Side-chain substitutions in a minibinder for a HIT domain-containing protein

The target, a HIT domain-containing protein: MFYILFCYYIKMNTLPNPIEGSLIFENKYLYVCLANFPITKGHSVVVWKEDVTDIHLLKRIEYEHLMDVVDQARNAILSTLGVEKVYLIYMDEVKHVHWHLVPRYDEEGFNVLTHNPKPLLDVSLAKDIIKHWKYLS

The starting minibinder, 71 residues long: EPFDVEAAFDNPKPENQDEIEAALEDLAEAGDVQAVAGHLGTVAYLFKNGELPGFDDSFLERLRAIYERAR

Modelled complex:
Amino acid sequence: MFYILFCYYIKMNTLPNPIEGSLIFENKYLYVCLANFPITKGHSVVVWKEDVTDIHLLKRIEYEHLMDVVDQARNAILSTLGVEKVYLIYMDEVKHVHWHLVPRYDEEGFNVLTHNPKPLLDVSLAKDIIKHWKYLS
Amino acid sequence: EPFDVEAAFDNPKPENQDEIEAALEDLAEAGDVQAVAGHLGTVAYLFKNGELPGFDDSFLERLRAIYERAR
């Protein structure tokens, strides 16, 4: 029962609000926060604020900004955690533009699609990630 | 009338470049790295979108320098 509730988090029709203290970055157009139910430590989400249902509906300049932030967030996560990989996952089952950034640890048999998400316990990682966040023009 | 920091970052005007820069510096000195990053991100987007005509060529780089010192 507990896992059924957490699995539905990823497949929800609406995105949950960020947990207090989980916000990494927010500007006028988007925010980045730690996932409420991370698949792995440092699992983050980039969320477009305007209620746009699919990424192809963004204006070109909006799409470019979103992907610049995804790239910057991924690089900050790599630097913060020292992992070799961060998976970029776009799944449009929630009709609201967002990206999952899932750090991959050297764990035998890891499968991101079946790995069990768990409640976020340590929001202090958000401050660590912003410290490694480098803006690219 | 007090300078509206949030409005200035969301809709920057070239006559307010010094005020915008000073406001970002105040946030950095307060240690509010997330606010600095967020406002820089909004201004950077507007710049890339061509919505900042009349701004100094160095304006965005000066804001980036503030952020680099704060983080």

The site combined three parts of the target: a strand-and-loop stretch from L23 to Y29, a helix carrying I61, H65 and D68, and the end of the chain from I130 onward. The binder laid helix 3 across this surface, with further contacts from helix 1, helix 4 and its own last residue. All structures and binding outcomes here were predicted by a model, and none was measured.

Each step altered the parent sequence, meaning the best binder up to that point.

Step 1. Note on T42->Y with K48->M: predicted binding went down. On helix 3, T42 had hydrogen-bonded to the backbone of target K28, and K48 had formed a salt bridge with target D68. The pair removed both the short hydroxyl side chain and the charge. Either loss could have mattered, but the variant could not be placed reliably on the target.

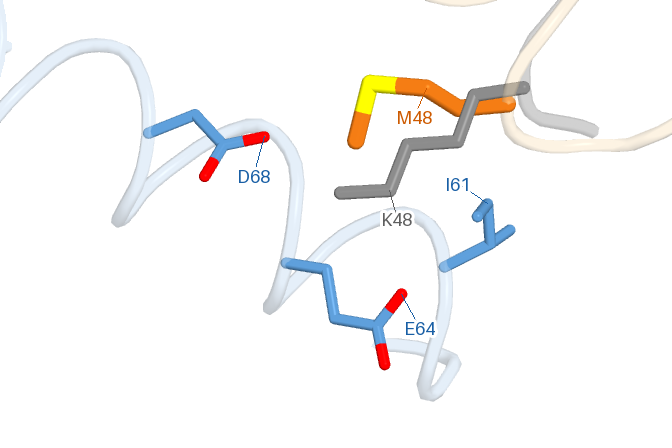
K48->M laid onto the parent's pose, with the old side chain in gray, the new one in orange, and target I61, E64 and D68 in blue. In every panel, a dashed line is a polar contact in that particular model; the description keeps to bonds found in a majority of the models.

Step 2. E68->W made a worse binder in the prediction. The glutamate, on helix 4, had only grazed target Y135. A bulky indole may be hard to accommodate at this edge, though there was no dependable pose to confirm it.

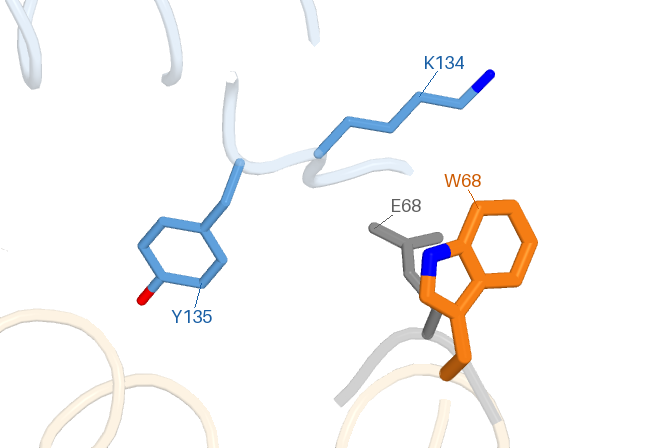
E68->W beside target K134 and Y135.

Step 3. L40->Q with T42->V was computed to be affinity-reducing. On helix 3, L40 had rested against target Y135, a nonpolar contact less suited to glutamine, and valine lacks the hydroxyl that T42 offered the target K28 backbone. The variant's placement was uncertain, and the two effects could not be separated.

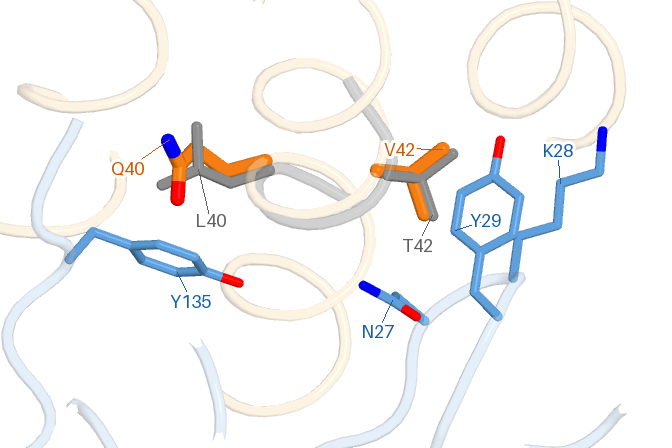
L40->Q and T42->V laid onto the parent's pose, near target N27, K28, Y29 and Y135.

Step 4. The binder bearing G38->L and Y67->N was predicted to underperform the parent sequence. G38, on helix 3, had lain close to target F25, E26 and N27. Y67, on helix 4, had touched target W133 and Y135 and hydrogen-bonded to the W133 backbone. Crowding and the lost ring were both plausible causes, but no trustworthy pose emerged.

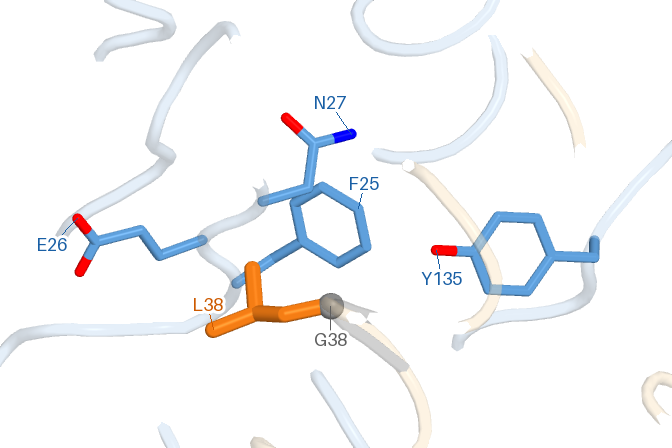
G38->L laid onto the parent's pose, with target F25, E26, N27 and Y135.

Step 5. Under G41->S, modelled affinity moved sharply upward. The glycine, midway along helix 3, had made a backbone hydrogen bond to target Y135. Serine instead nestled against target F25 and N27 and hydrogen-bonded to N27, probably anchoring the helix there. Contacts with the target's tail also shifted: binder L40 traded Y135 for L136, A44 reached S137, and R64 bonded to the L136 backbone. This variant became the parent sequence.

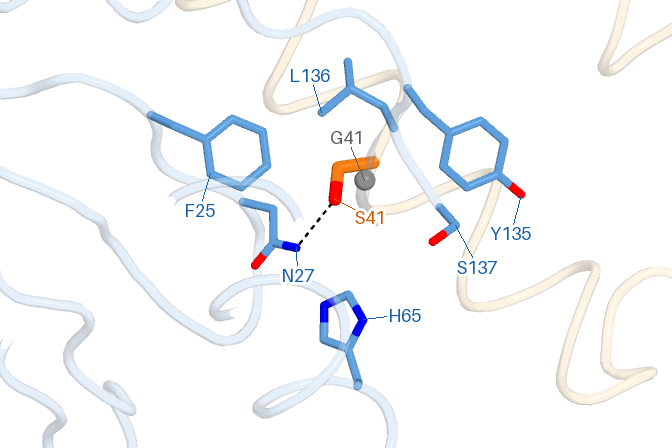
G41->S among target F25, N27, H65 and Y135 to S137.

Step 6. Note on S41->Y: predicted binding fell steeply, and the binder had no well-defined position. Tyrosine keeps a hydroxyl but carries it beyond a large ring, probably too much for the space serine occupied beside target F25 and N27.

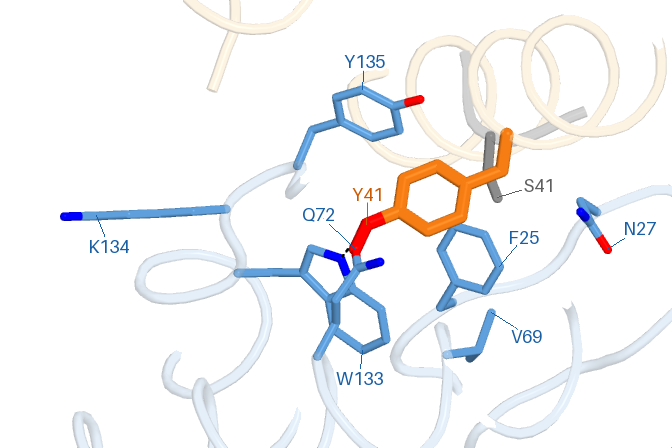
S41->Y with nearby target residues, including F25, N27 and W133.

Step 7. G38->T with R71->Q gave a far worse predicted binder. Threonine added a branched side chain close to target F25 to N27. Glutamine replaced the terminal arginine, which had bonded to the target K131 backbone and leaned on K134. Without a reliable pose, neither change could be singled out.

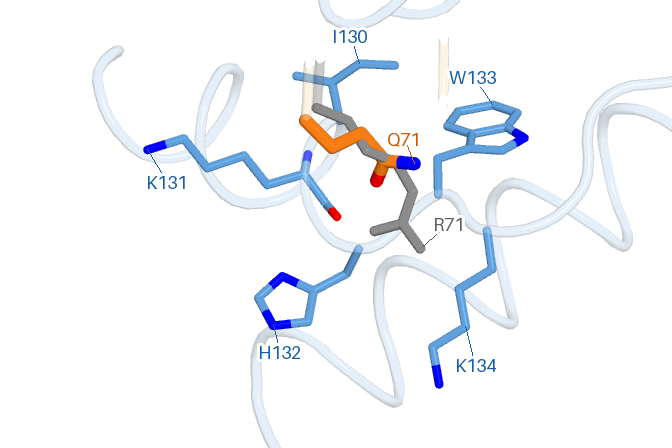
R71->Q laid onto the parent's pose, beside target I130 to K134.

Step 8. L46->V was about affinity-neutral in the model. Both side chains only brushed target Y29 from helix 3, which suggests that little depended on the extra reach of leucine. A few contacts shifted elsewhere, and the parent sequence kept L46.

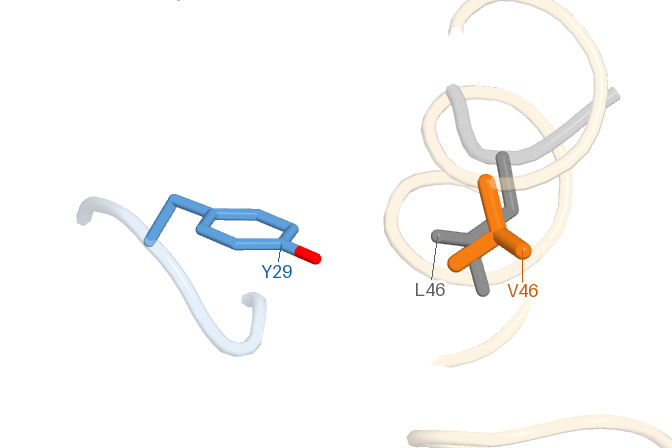
L46->V next to target Y29.

Step 9. The binder bearing S41->Q fell far short of the parent sequence in predicted binding. Glutamine can form hydrogen bonds, so polarity alone was apparently not enough beside target N27. Its length was a likely problem, although the complex was too uncertain to show this.

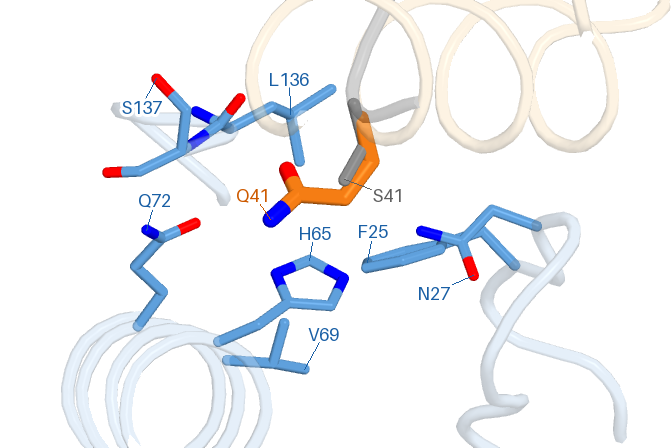
S41->Q amid target residues including F25, N27, H65 and Q72.

Step 10. Under T42->V, this time alone, computed affinity moved far downward. Valine touched target N27 and Y29 but gave up threonine's packing and hydrogen bond at K28. Binder D10, on helix 1, also lost its backbone hydrogen bond to that lysine. Since valine and threonine are nearly the same shape, the hydroxyl appeared to be what counted.

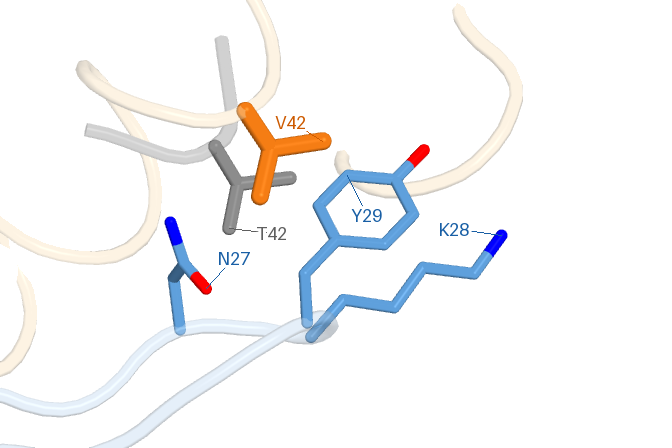
T42->V against target N27, K28 and Y29.

Step 11. Note on G38->F: expected binding dropped heavily. The ring lay against target E26 and N27, which glycine had hardly touched, but binder D10 lost its bond to target K28 and binder V33 left target I130. The added bulk may have kept helix 3 from seating properly.

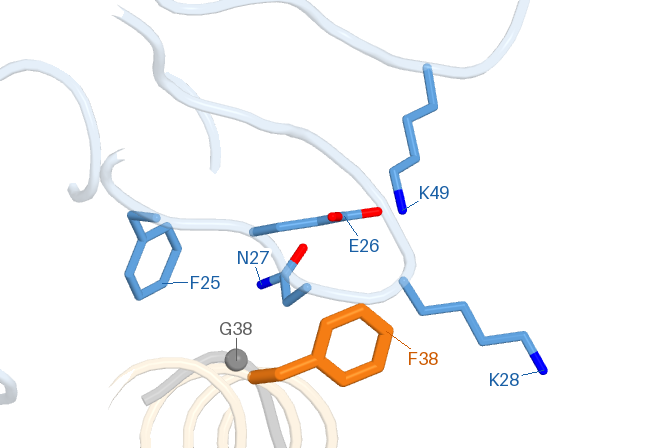
G38->F alongside target F25 to K28 and K49.

Step 12. S41->L with R71->I made a much worse binder in the model, with no settled pose. Leucine could not reproduce serine's hydrogen bond to target N27, nor could the isoleucine side chain bond to the target K131 backbone. The result fitted the other large replacements at position 41, though R71->I may have contributed.

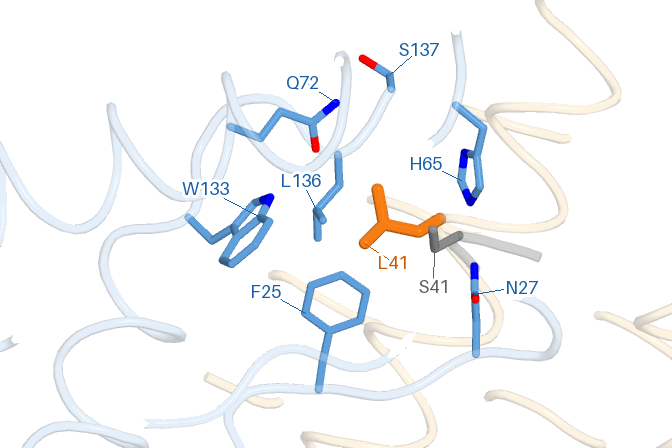
S41->L with surrounding target residues, including F25, N27, H65 and W133.

Step 13. G38->S was predicted to be strongly affinity-reducing. Serine gained a hydrogen bond to the target E26 backbone, but binder D10 again lost its bond to target K28, and contacts along the target's tail rearranged. Even a small side chain seemed to disturb the close approach that glycine allowed.

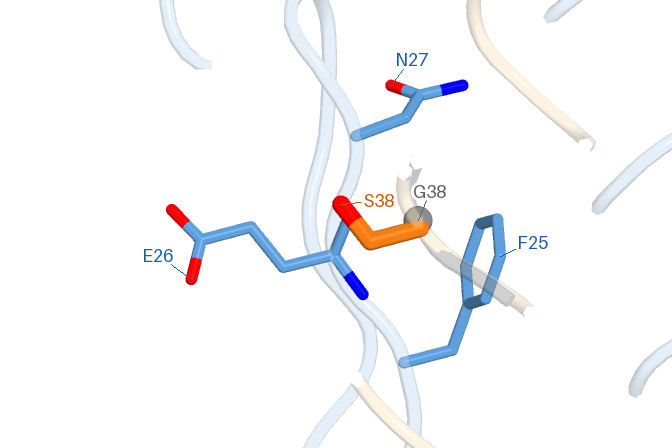
G38->S facing target F25, E26 and N27.

Step 14. The binder bearing N49->I and L60->V outperformed the parent sequence in the prediction. Position 49, on helix 3, met target I61 before and after, and isoleucine is plausibly the better partner for that nonpolar side chain. Binder Y45 also gained a hydrogen bond to the I61 backbone. Position 60, on helix 4, had no consistent target contact in either form but could have acted through the binder's fold. Neither substitution was tried alone, and both were carried forward.

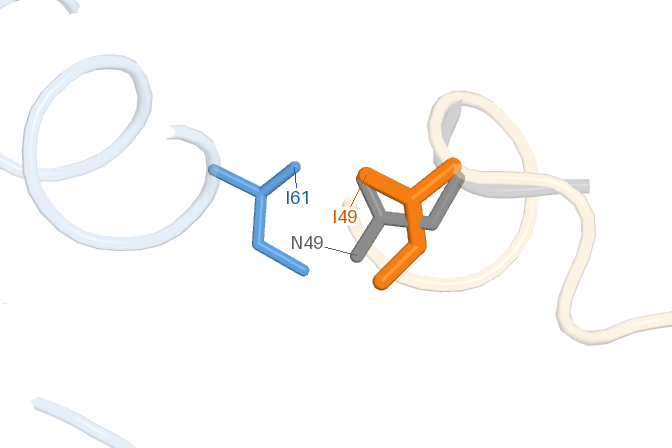
N49->I beside target I61.

Step 15. Under E68->D, predicted affinity hardly moved. Both acidic side chains only skimmed target K134, so this edge of helix 4 seemed to tolerate shortening better than it had tolerated tryptophan. The parent sequence retained E68.

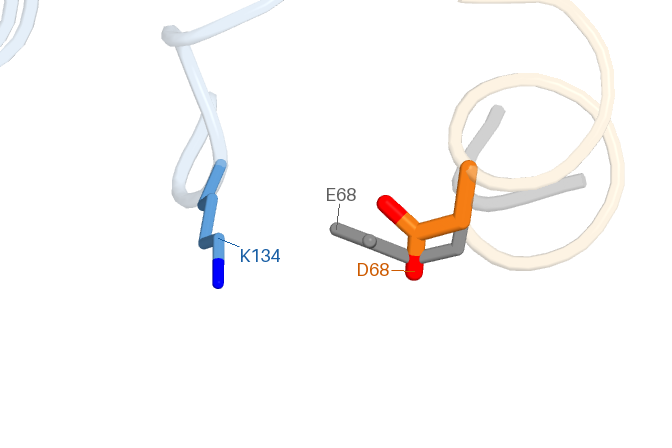
E68->D near target K134.

Step 16. Note on G38->Y with Y45->S: modelled binding went down a long way, and no credible pose remained. On helix 3, Y45 had spanned target Y29 and H65 while bonding to the I61 backbone, a reach serine lacks. Its importance could not be judged separately, because substitutions at G38 had been costly on their own.

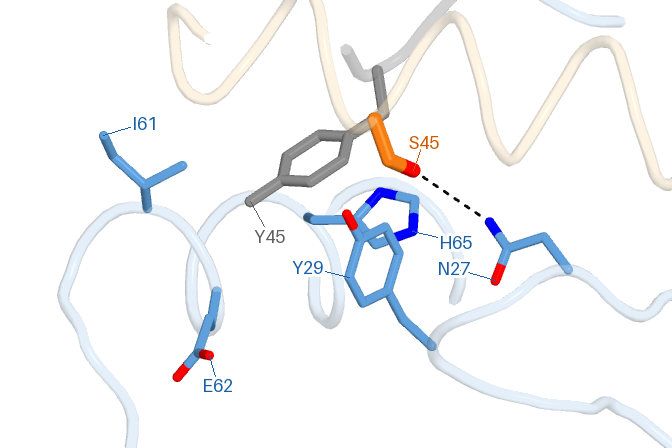
Y45->S with target N27, Y29, I61, E62 and H65.

Step 17. A37->V with S41->T produced a far weaker predicted binder. Valine added target W133 to alanine's contacts with F25 and I130. Threonine still hydrogen-bonded to target N27, but packed against Y135 instead of N27 and L136, and lost a bond serine had been making to the S137 backbone. Two branched side chains a turn apart on helix 3 may have crowded the interface, though either could have been responsible.

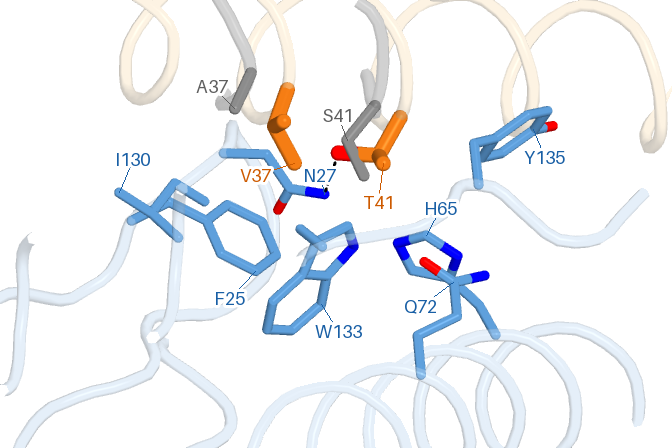
A37->V and S41->T among target residues including F25, N27, I130, W133 and Y135.

Step 18. T42->L was severely affinity-reducing in the model. Leucine touched target N27, K28 and Y29, but the hydrogen bonds to K28 from binder positions 42 and 10 both disappeared. As with valine, nonpolar packing apparently could not make up for the hydroxyl.

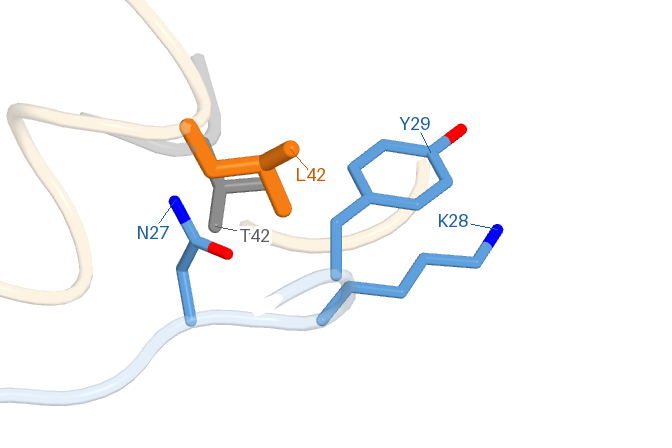
T42->L alongside target N27, K28 and Y29.

Step 19. The binder bearing R64->A was predicted to outperform the parent sequence. The arginine, on helix 4, had bonded to the target L136 backbone, whereas alanine made no lasting contact. Binder L40 and A44 now packed against target Y135, and binder Y67 against W133, while contacts with target I130 and S137 faded. Removing the long side chain may have let the target's aromatic residues settle more closely. The substitution was kept.

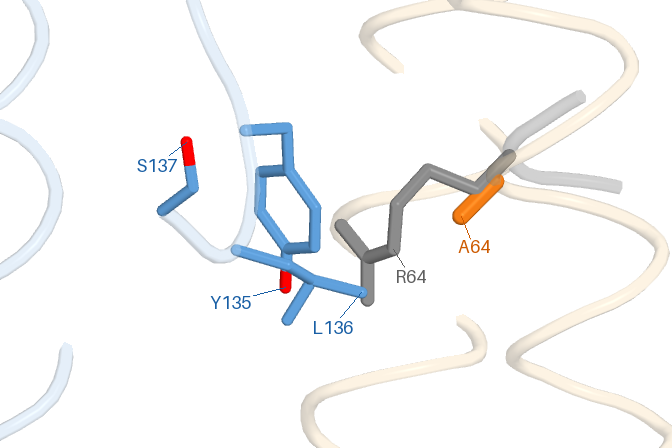
R64->A near target Y135, L136 and S137.

The best design overall carried G41->S, N49->I, L60->V and R64->A. Its interface was modelled with confidence, and its predicted binding was far better than that of the start.

Its sequence: EPFDVEAAFDNPKPENQDEIEAALEDLAEAGDVQAVAGHLSTVAYLFKIGELPGFDDSFVERLAAIYERAR

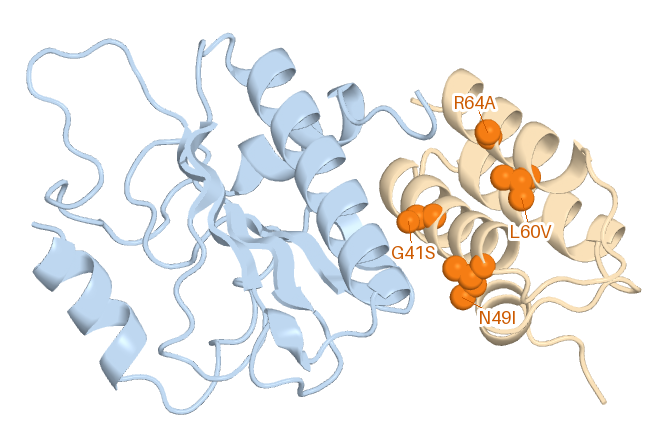
The whole final complex, with the target in pale blue, the binder in pale orange and the side chains that differ from the start as orange spheres.

For this target, the predictions favored a closely fitted helix 3 with glycine at 38, serine at 41 and threonine at 42. Glycine appeared to leave room for target F25 to N27, serine hydrogen-bonded to N27, and threonine bonded to the K28 backbone. The things to avoid were a side chain at 38, anything larger than serine at 41, and a nonpolar replacement at 42, even when these offered new contacts.

Around that center, the favored design placed binder A37 against target F25, Y45 against Y29, I61 and H65, and I49 against I61. Binder L40, A44 and Y67 covered target Y135, with alanine preferred to arginine at position 64. Binder D10, Q34 and R71 supplied further hydrogen bonds, and K48 paired with target D68. Most of these supporting positions were never varied alone, so the predictions spoke less firmly for them than for the small residues and well-placed hydroxyls at the center.